A lone glutamate projects from the first helix of the target, a helix-turn-helix protein from Alphaproteobacteria, at a site where small and aliphatic side chains lie among charged ones. The binder is a nanobody (VHH) of 112 residues. All structures and all shifts in binding described here are computed, and none has been checked by measurement.

Target sequence: MTPDQVLSIREALDLTQAELASVMGYGKAVRVSELERGARKPSPAAERLLKAYAAGYRPDDWPKVVSKKGADNG

Starting nanobody: EVQLVESGGGLVQAGGSLRLSCVASGISISYRALAWYRQPPGNERDWVATIIEEFTFYADSVKGRFTVSRDNAKNTLYLQMNSLEPEDTATYYCWDIRRDIWGQGTLVTVSS

Predicted complex (target, then binder):
């Protein structure tokens, strides 16, 4: 999985780097930033989880407002 | 407003092919995350495929047989379905992941 793919998935999910880090089990947003810049490669487990999110899987701790503007909750 | 409308469903024999279309209005499909889901009769909706920008992702059950693509000029998402099996019988929906908007579905029936 390339840095561009990671960025594209996060933007498609309408998540900040901090929000994605949280649902990936990372402690800090910088872990997502490193993947998106190519400073690190995602582990096989991280790739599978990103693909699951791209497929519509949502864990219980998914941010309830996926847009900063509070889109369709309105 | 924003609408997704599926078409192209029908009756086809096993081994056959169909191409489904999902025409979007009110939004551009360029670079959007869009997905195909299907709901077999009497069952829950199952994920089929997702397209994000140029990247595509498939359920294991359809890999090698189904291809998702988009035509930005026609604002249309496609699902090319080959080597159809009776297990592929379902109502197929397109889904805008970000807006959580579903189409009304198109029925595909695969006879043996």
């Amino acid at each position: 999985m390339t840095p561009d793919q990671v960025l594209s998935i996060r933007e498609a999910l309408d998540l900040t780097q901090a929000e994605l880090a949280s649902v990936m089990g990372y402690g800090k947003a910088v872990r997502v930033s490193e993947l998106e810049r190519g400073a690190r490669k995602p582990s096989p487990a991280a790739e599978r989880l990103l693909k699951a999110y791209a497929a519509g899987y949502r864990p219980d701790d998914w941010p309830k407002v996926v847009s900063k503007k509070g889109a369709d909750n309105g | 407003e924003v609408q997704l409308v599926e078409s192209g469903g029908g009756l086809v024999q096993a081994g056959g092919s169909l191409r489904l279309s999902c025409v979007a209005s009110g939004i551009s499909i360029s670079y959007r995350a869009l997905a195909w889901y299907r709901q077999p009769p009497g069952n829950e909706r199952d994920w089929v495929a997702t397209i994000i920008e140029e990247f595509t992702f498939y359920a294991d059950s359809v890999k090698g047989r189904f291809t998702v693509s988009r035509d930005n000029a026609k604002n249309t998402l496609y699902l090319q379905m080959n080597s159809l099996e009776p297990e592929d019988t379902a109502t197929y929906y397109c889904w805008d992941i970000r807006r959580d908007i579903w189409g009304q579905g198109t029925l595909v029936t695969v006879s043996s």

Residues are numbered sequentially along each chain, not by an antibody scheme. Every replacement is in the nanobody, and each variant is made from and compared with the parent sequence, the best design up to that point. The starting nanobody has no reliably modelled position on the target.

## Variant 1: I52P

With the parent sequence as the baseline, I52P lowers predicted affinity for the target. Proline shortens this CDR2 side chain and restricts the backbone. Neither sequence docks convincingly, so no particular contact accounts for the decline, and I52 stays.

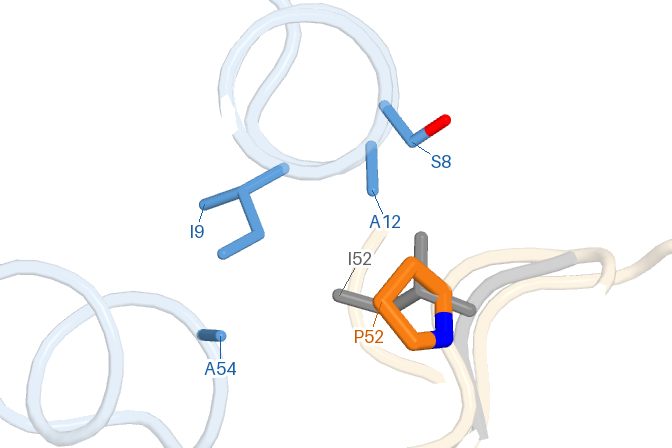
I52P is shown near target S8, I9, A12 and A54, with the old side chain in gray, the new one in orange and target residues in blue. Each close-up shows one of several predicted models, with close polar atoms joined by dashes; the text goes by what most predictions agree on, which may be fewer bonds.

## Variant 2: I52L

Benchmarked against the parent sequence, I52L ranks lower for predicted binding. Leucine keeps the size and hydrophobicity of isoleucine but branches farther from the backbone. Shape may therefore matter here, although the docking is too uncertain to show how.

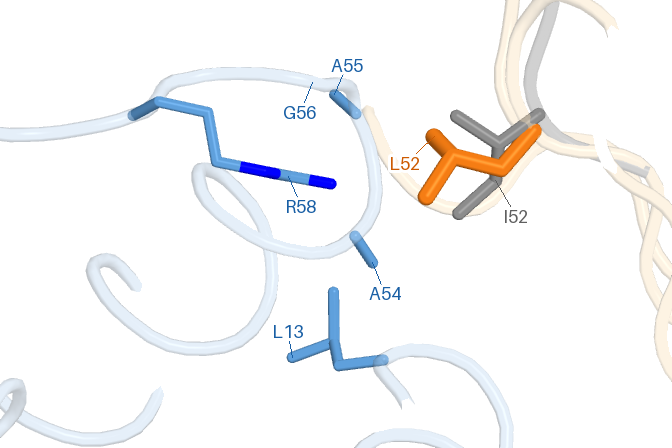
I52L is shown with target L13, A54, A55, G56 and R58, the earlier binder superimposed on the new pose.

## Variant 3: F57E/R99N

F57E/R99N is likely a setback for predicted binding. It trades an aromatic ring in CDR2 for a carboxylate and removes a positive charge from CDR3. No dependable interface exists before or after to distinguish the two effects.

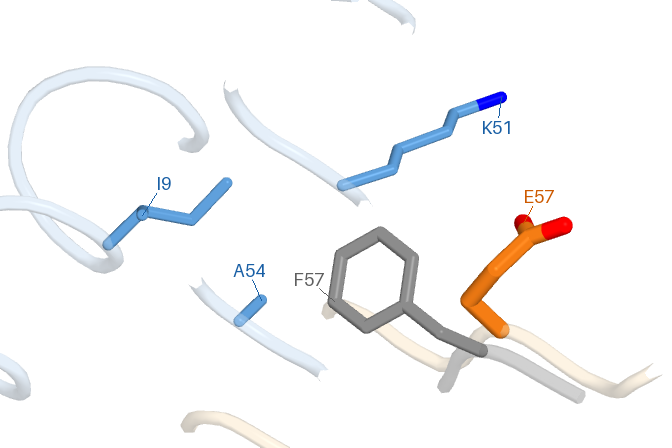
F57E is shown with target I9, K51 and A54.

## Variant 4: F57L/R99G

The computed effect of F57L/R99G is destabilizing for binding. Position 57 stays hydrophobic but loses its ring, while position 99 loses its side chain altogether. The placement remains unresolved, and either replacement could be responsible.

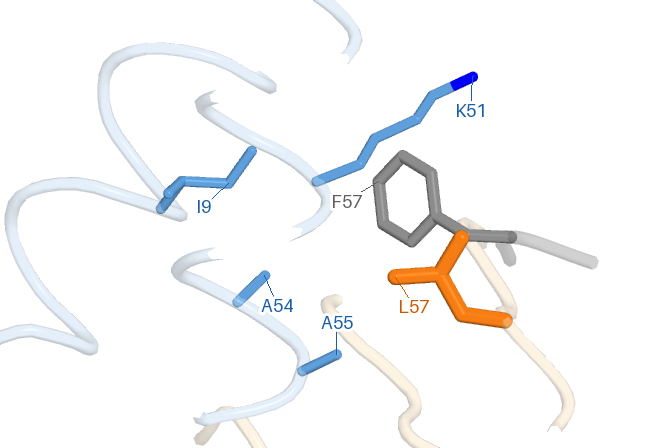
F57L is shown with target I9, K51, A54 and A55.

## Variant 5: E53Y/I97E

Relative to the parent sequence, E53Y/I97E lowers predicted affinity. An acid in CDR2 becomes aromatic, and a hydrophobic residue in CDR3 becomes acidic. No trustworthy contacts explain the result, and the starting sequence remains the parent.

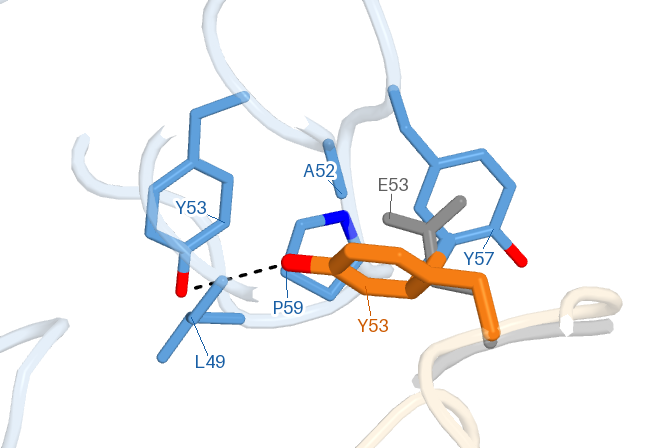
E53Y is shown with target L49, A52, Y53, Y57 and P59, the earlier binder superimposed on the new pose.

## Variant 6: F55H

Set against the parent sequence, F55H ranks about equally for predicted binding. Histidine puts a smaller, more polar ring in CDR2. Because neither sequence has a settled position on the target, the tie says little about what an established interface would tolerate. F55 is retained.

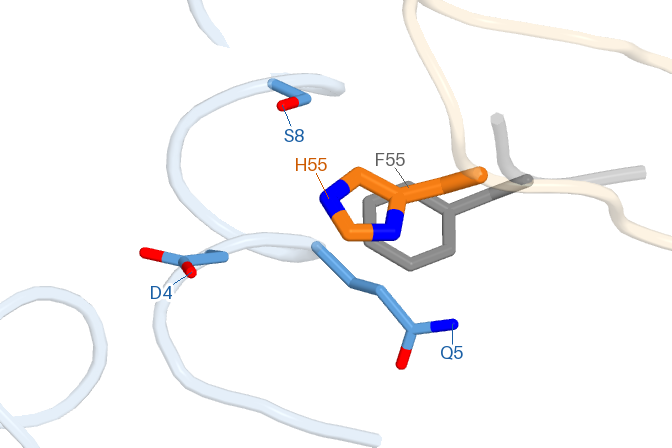
F55H is shown with target D4, Q5 and S8.

## Variant 7: A33P/I97M

A33P/I97M is likely an improvement in predicted binding, and the complex now adopts a well-defined arrangement. P33 in CDR1 rests against target A12, while M97 in CDR3 lies against both A12 and A54 of the target.

Alanines leave room for a partner to approach a helix closely. A compact proline and a flexible methionine plausibly suit this shallow nonpolar surface, and proline may also steady CDR1. Their separate contributions are unknown, and both enter the parent sequence.

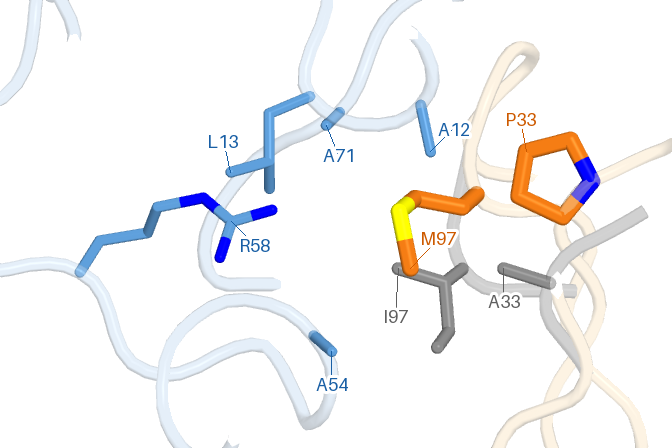
A33P/I97M is shown with target A12, L13, A54 and R58.

## Variant 8: T50P

T50P is computed to be strongly destabilizing for binding. In the parent, T50 of CDR2 sits against target A54 and hydrogen-bonds to its backbone. With proline, the defined binding arrangement is lost. Proline has neither a hydroxyl nor a backbone amide hydrogen to donate, and it may also distort the local fold. T50 stays.

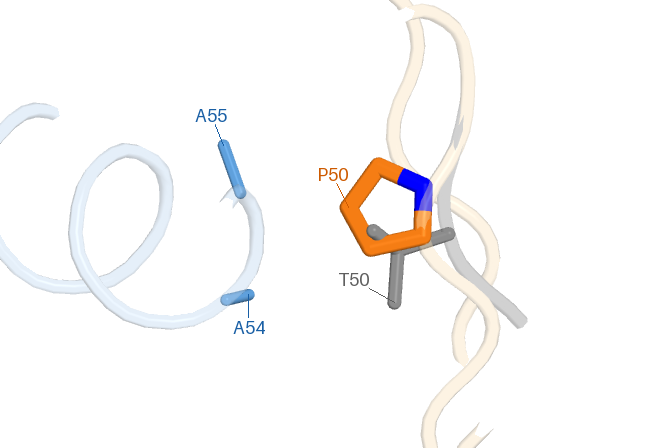
T50P is shown with target A54 and A55, the variant superimposed on the earlier design's pose.

## Variant 9: F57Y

With the parent sequence as the baseline, F57Y raises predicted affinity. F57 contacts target I9. Tyrosine keeps that contact, extends to target K51 and forms a hydrogen bond with target Q5, although nanobody E53 loses its hydrogen bond to target S8.

A ring tipped with a hydroxyl appears to suit this boundary between nonpolar and polar surface. Y57 is carried forward.

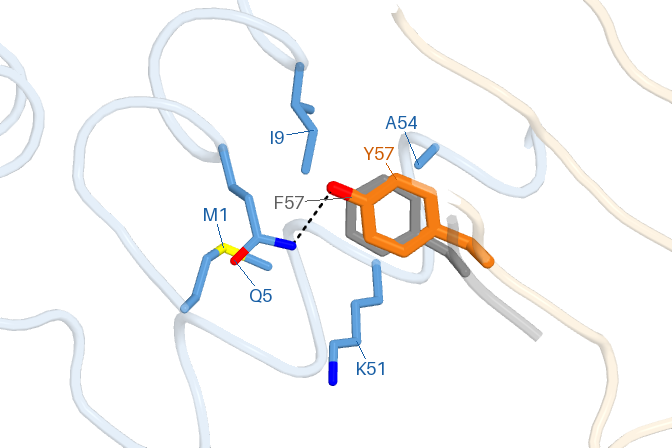
F57Y is shown with target Q5, I9, K51 and A54.

## Variant 10: F55I/Y57E

Benchmarked against the parent sequence, F55I/Y57E ranks far lower for predicted binding. The parent lays F55 across target D4, Q5 and S8, while Y57 engages target Q5, I9 and K51. The variant removes both rings and no longer docks reliably.

Lost packing is a plausible cause, and any attraction between the new glutamate and target K51 evidently fails to compensate. The parent is unchanged.

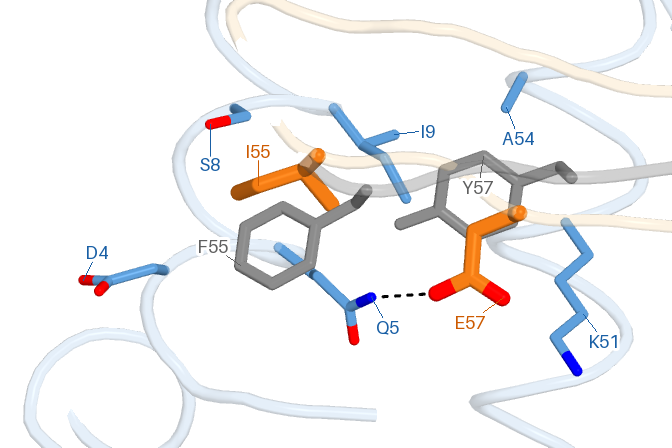
F55I/Y57E is shown with target D4, Q5, S8, I9 and K51.

## Variant 11: E53Q/F55I

E53Q/F55I is likely a major setback for predicted binding. Glutamine removes the negative charge that nanobody E53 holds close to target E11, which in principle relieves repulsion, yet the placement becomes uncertain.

F55I is shared with variant 10, suggesting that isoleucine cannot substitute for the flat ring on the target's first helix. Neither variant tests it alone.

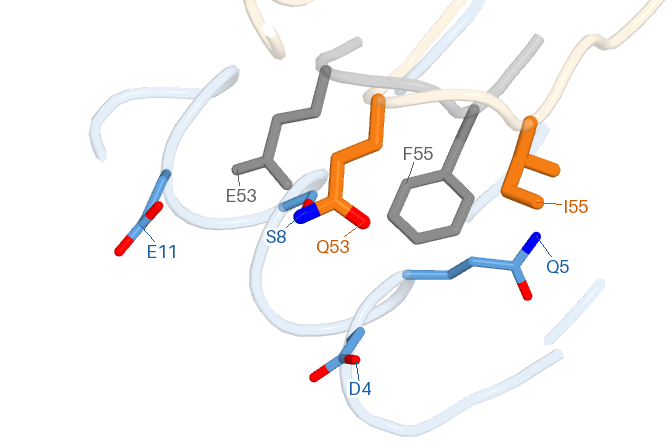
E53Q/F55I is shown with target D4, Q5, S8 and E11.

## Variant 12: E53T/R98Y

The computed effect of E53T/R98Y is strongly destabilizing for binding. Threonine also removes the acid near target E11. Tyrosine, however, replaces CDR3 residue R98, which in the parent lies against target D14 and forms a salt bridge with it.

The variant has no dependable binding geometry. Loss of the charge pair may contribute, but it cannot be separated from the effect of E53T, and neither replacement is kept.

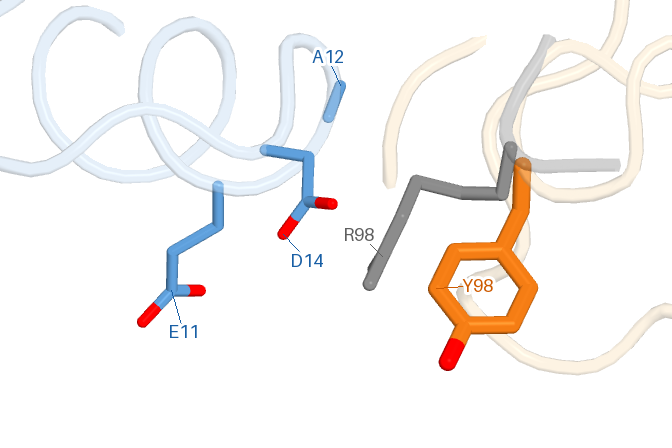
R98Y is shown with target E11, A12 and D14, the variant superimposed on the earlier design's pose.

## Variant 13: F55Y/Y57F

Relative to the parent sequence, F55Y/Y57F sharply lowers predicted affinity. Both positions remain aromatic, but the hydroxyl moves from 57 to 55, and the complex loses its defined arrangement.

Y57F gives up the hydrogen bond to target Q5, yet variant 7 docks well with F57. This sequence differs from that one only by F55Y, which implicates the added hydroxyl. It may fit poorly against target D4, Q5 and S8. The parent keeps F55 and Y57.

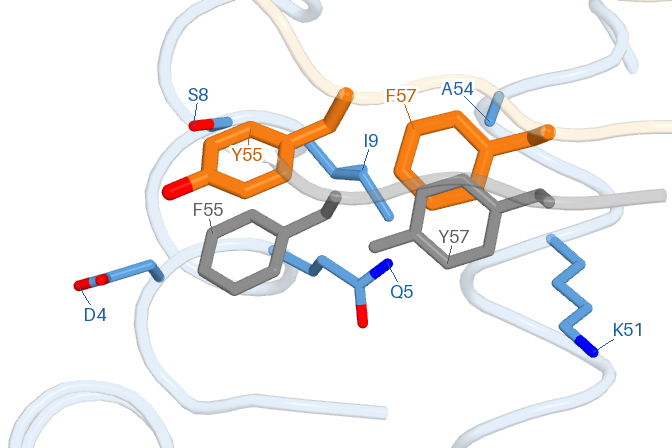
F55Y/Y57F is shown with target D4, Q5, S8, I9 and K51.

## Variant 14: F55N/Y57T

Set against the parent sequence, F55N/Y57T ranks far lower for predicted binding. Small polar side chains replace the rings that cover target D4, Q5, S8, I9 and K51, and no convincing complex results. Hydrogen-bonding capacity alone seems a poor substitute for broad packing, even on this partly polar surface.

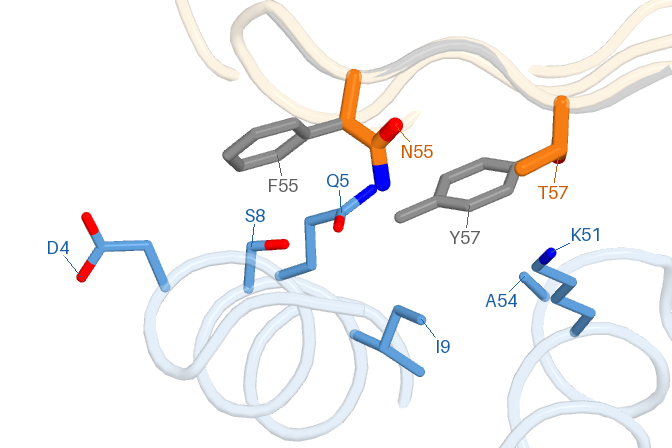
F55N/Y57T is shown with target D4, Q5, S8, I9 and K51, the variant superimposed on the earlier design's pose.

## Variant 15: S30K/Y31G

S30K/Y31G is likely an improvement in predicted binding. Neither CDR1 position touches the target consistently, before or after, so direct contacts do not explain the gain.

Elsewhere, nanobody E53 no longer sits close to the like charge of target E11. Glycine's flexibility or lysine's charge might shift the binder slightly, but this is inference. Both replacements join the parent sequence.

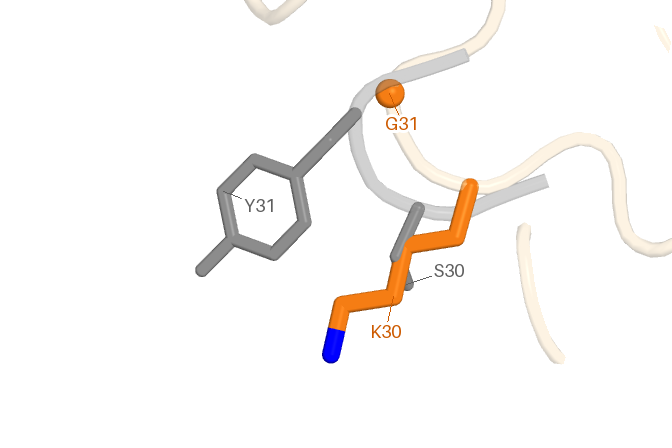
S30K/Y31G is shown with no target residue near enough to be drawn.

## Variant 16: E53K

E53K is computed to be stabilizing for binding. In the parent, E53 only grazes target S8, whereas K53 forms a salt bridge with target E11.

Because this is a single replacement, the gain belongs to position 53, most plausibly through charge complementarity. The earlier tyrosine, glutamine and threonine offer no positive charge, and each is accompanied by a second replacement. K53 is carried forward.

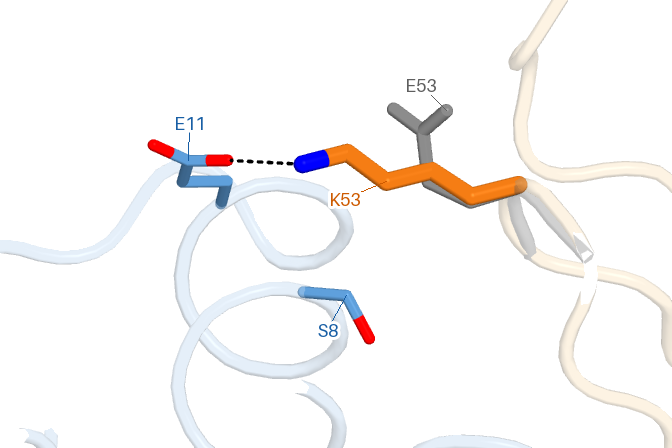
E53K is shown with target S8 and E11.

## Variant 17: T50R/I52S

With the parent sequence as the baseline, T50R/I52S greatly lowers predicted affinity. The parent's T50 hydrogen-bonds to the backbone of target A54, and its I52 nestles against target S8, I9 and A12. The variant cannot be placed with confidence.

Arginine may be too bulky for the close approach to A54, and serine too small and polar to cover the helix. Either could explain the loss, and both are discarded.

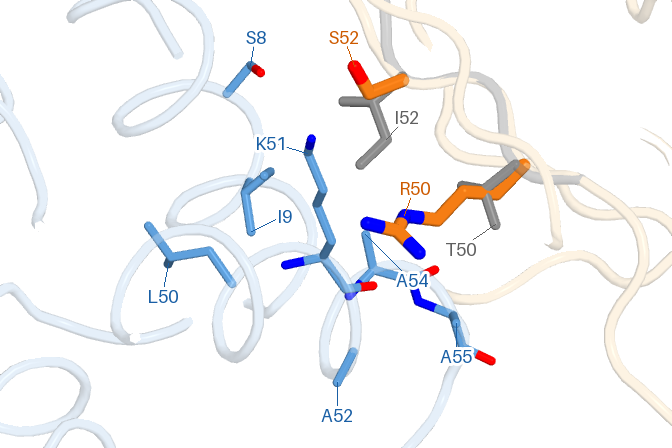
T50R/I52S is shown with target S8, I9, K51, A54 and A55, the variant superimposed on the earlier design's pose.

## Variant 18: R99L

Benchmarked against the parent sequence, R99L ranks about equally for predicted binding. Neither side chain at this CDR3 position makes a persistent target contact. Neighboring R98 gains contact with target A12 and regains its packing and salt bridge with target D14, without a net benefit. R99 is retained.

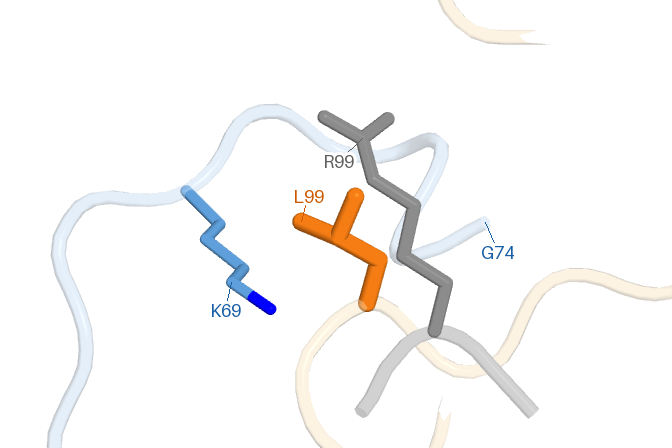
R99L is shown with target K69 and G74.

## Interface requirements

The best design is variant 16, which carries S30K/Y31G/A33P/E53K/F57Y/I97M. It ranks far above the starting nanobody for predicted binding and has a confidently modelled interface.

Final nanobody: EVQLVESGGGLVQAGGSLRLSCVASGISIKGRPLAWYRQPPGNERDWVATIIKEFTYYADSVKGRFTVSRDNAKNTLYLQMNSLEPEDTATYYCWDMRRDIWGQGTLVTVSS

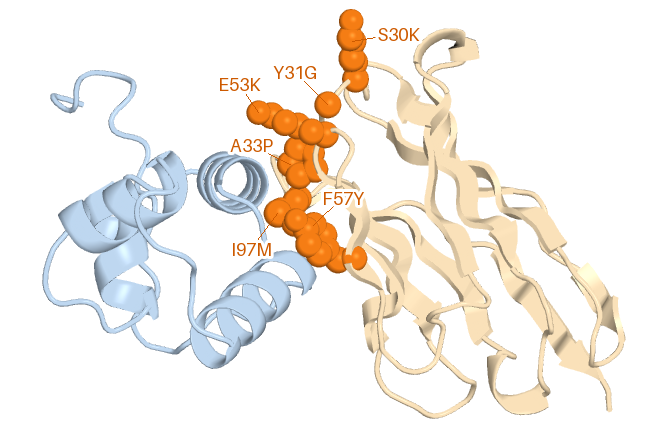
The whole final complex is shown with the target in pale blue, the nanobody in pale orange and side chains that differ from the start as orange spheres.

The predictions favor close nonpolar packing around target I9, A12 and A54, supplied by nanobody P33, I52 and M97. They also favor a small hydrogen-bonding residue at position 50, where threonine meets the backbone of target A54. Framework Y37 hydrogen-bonds to the backbone of target A55, framework W47 rests on that same alanine, and CDR3 W95 covers target G56, although no variant tests these residues.

Around this core, the predictions favor phenylalanine at 55 over target D4, Q5 and S8, tyrosine at 57 against target I9 and K51, and lysine at 53 opposite target E11. The Y57 hydrogen bond to target Q5 and the R98 salt bridge to target D14 do not persist in the final model, so they appear less dependable. K30 and G31 help as a pair without steady contact, and position 99 accepts either arginine or leucine.

The computed results argue against proline at 50, an acid facing target E11 and an added hydroxyl on the ring at 55. They also disfavor replacing both CDR2 rings with smaller side chains, or combining a bulky residue at 50 with a small polar one at 52.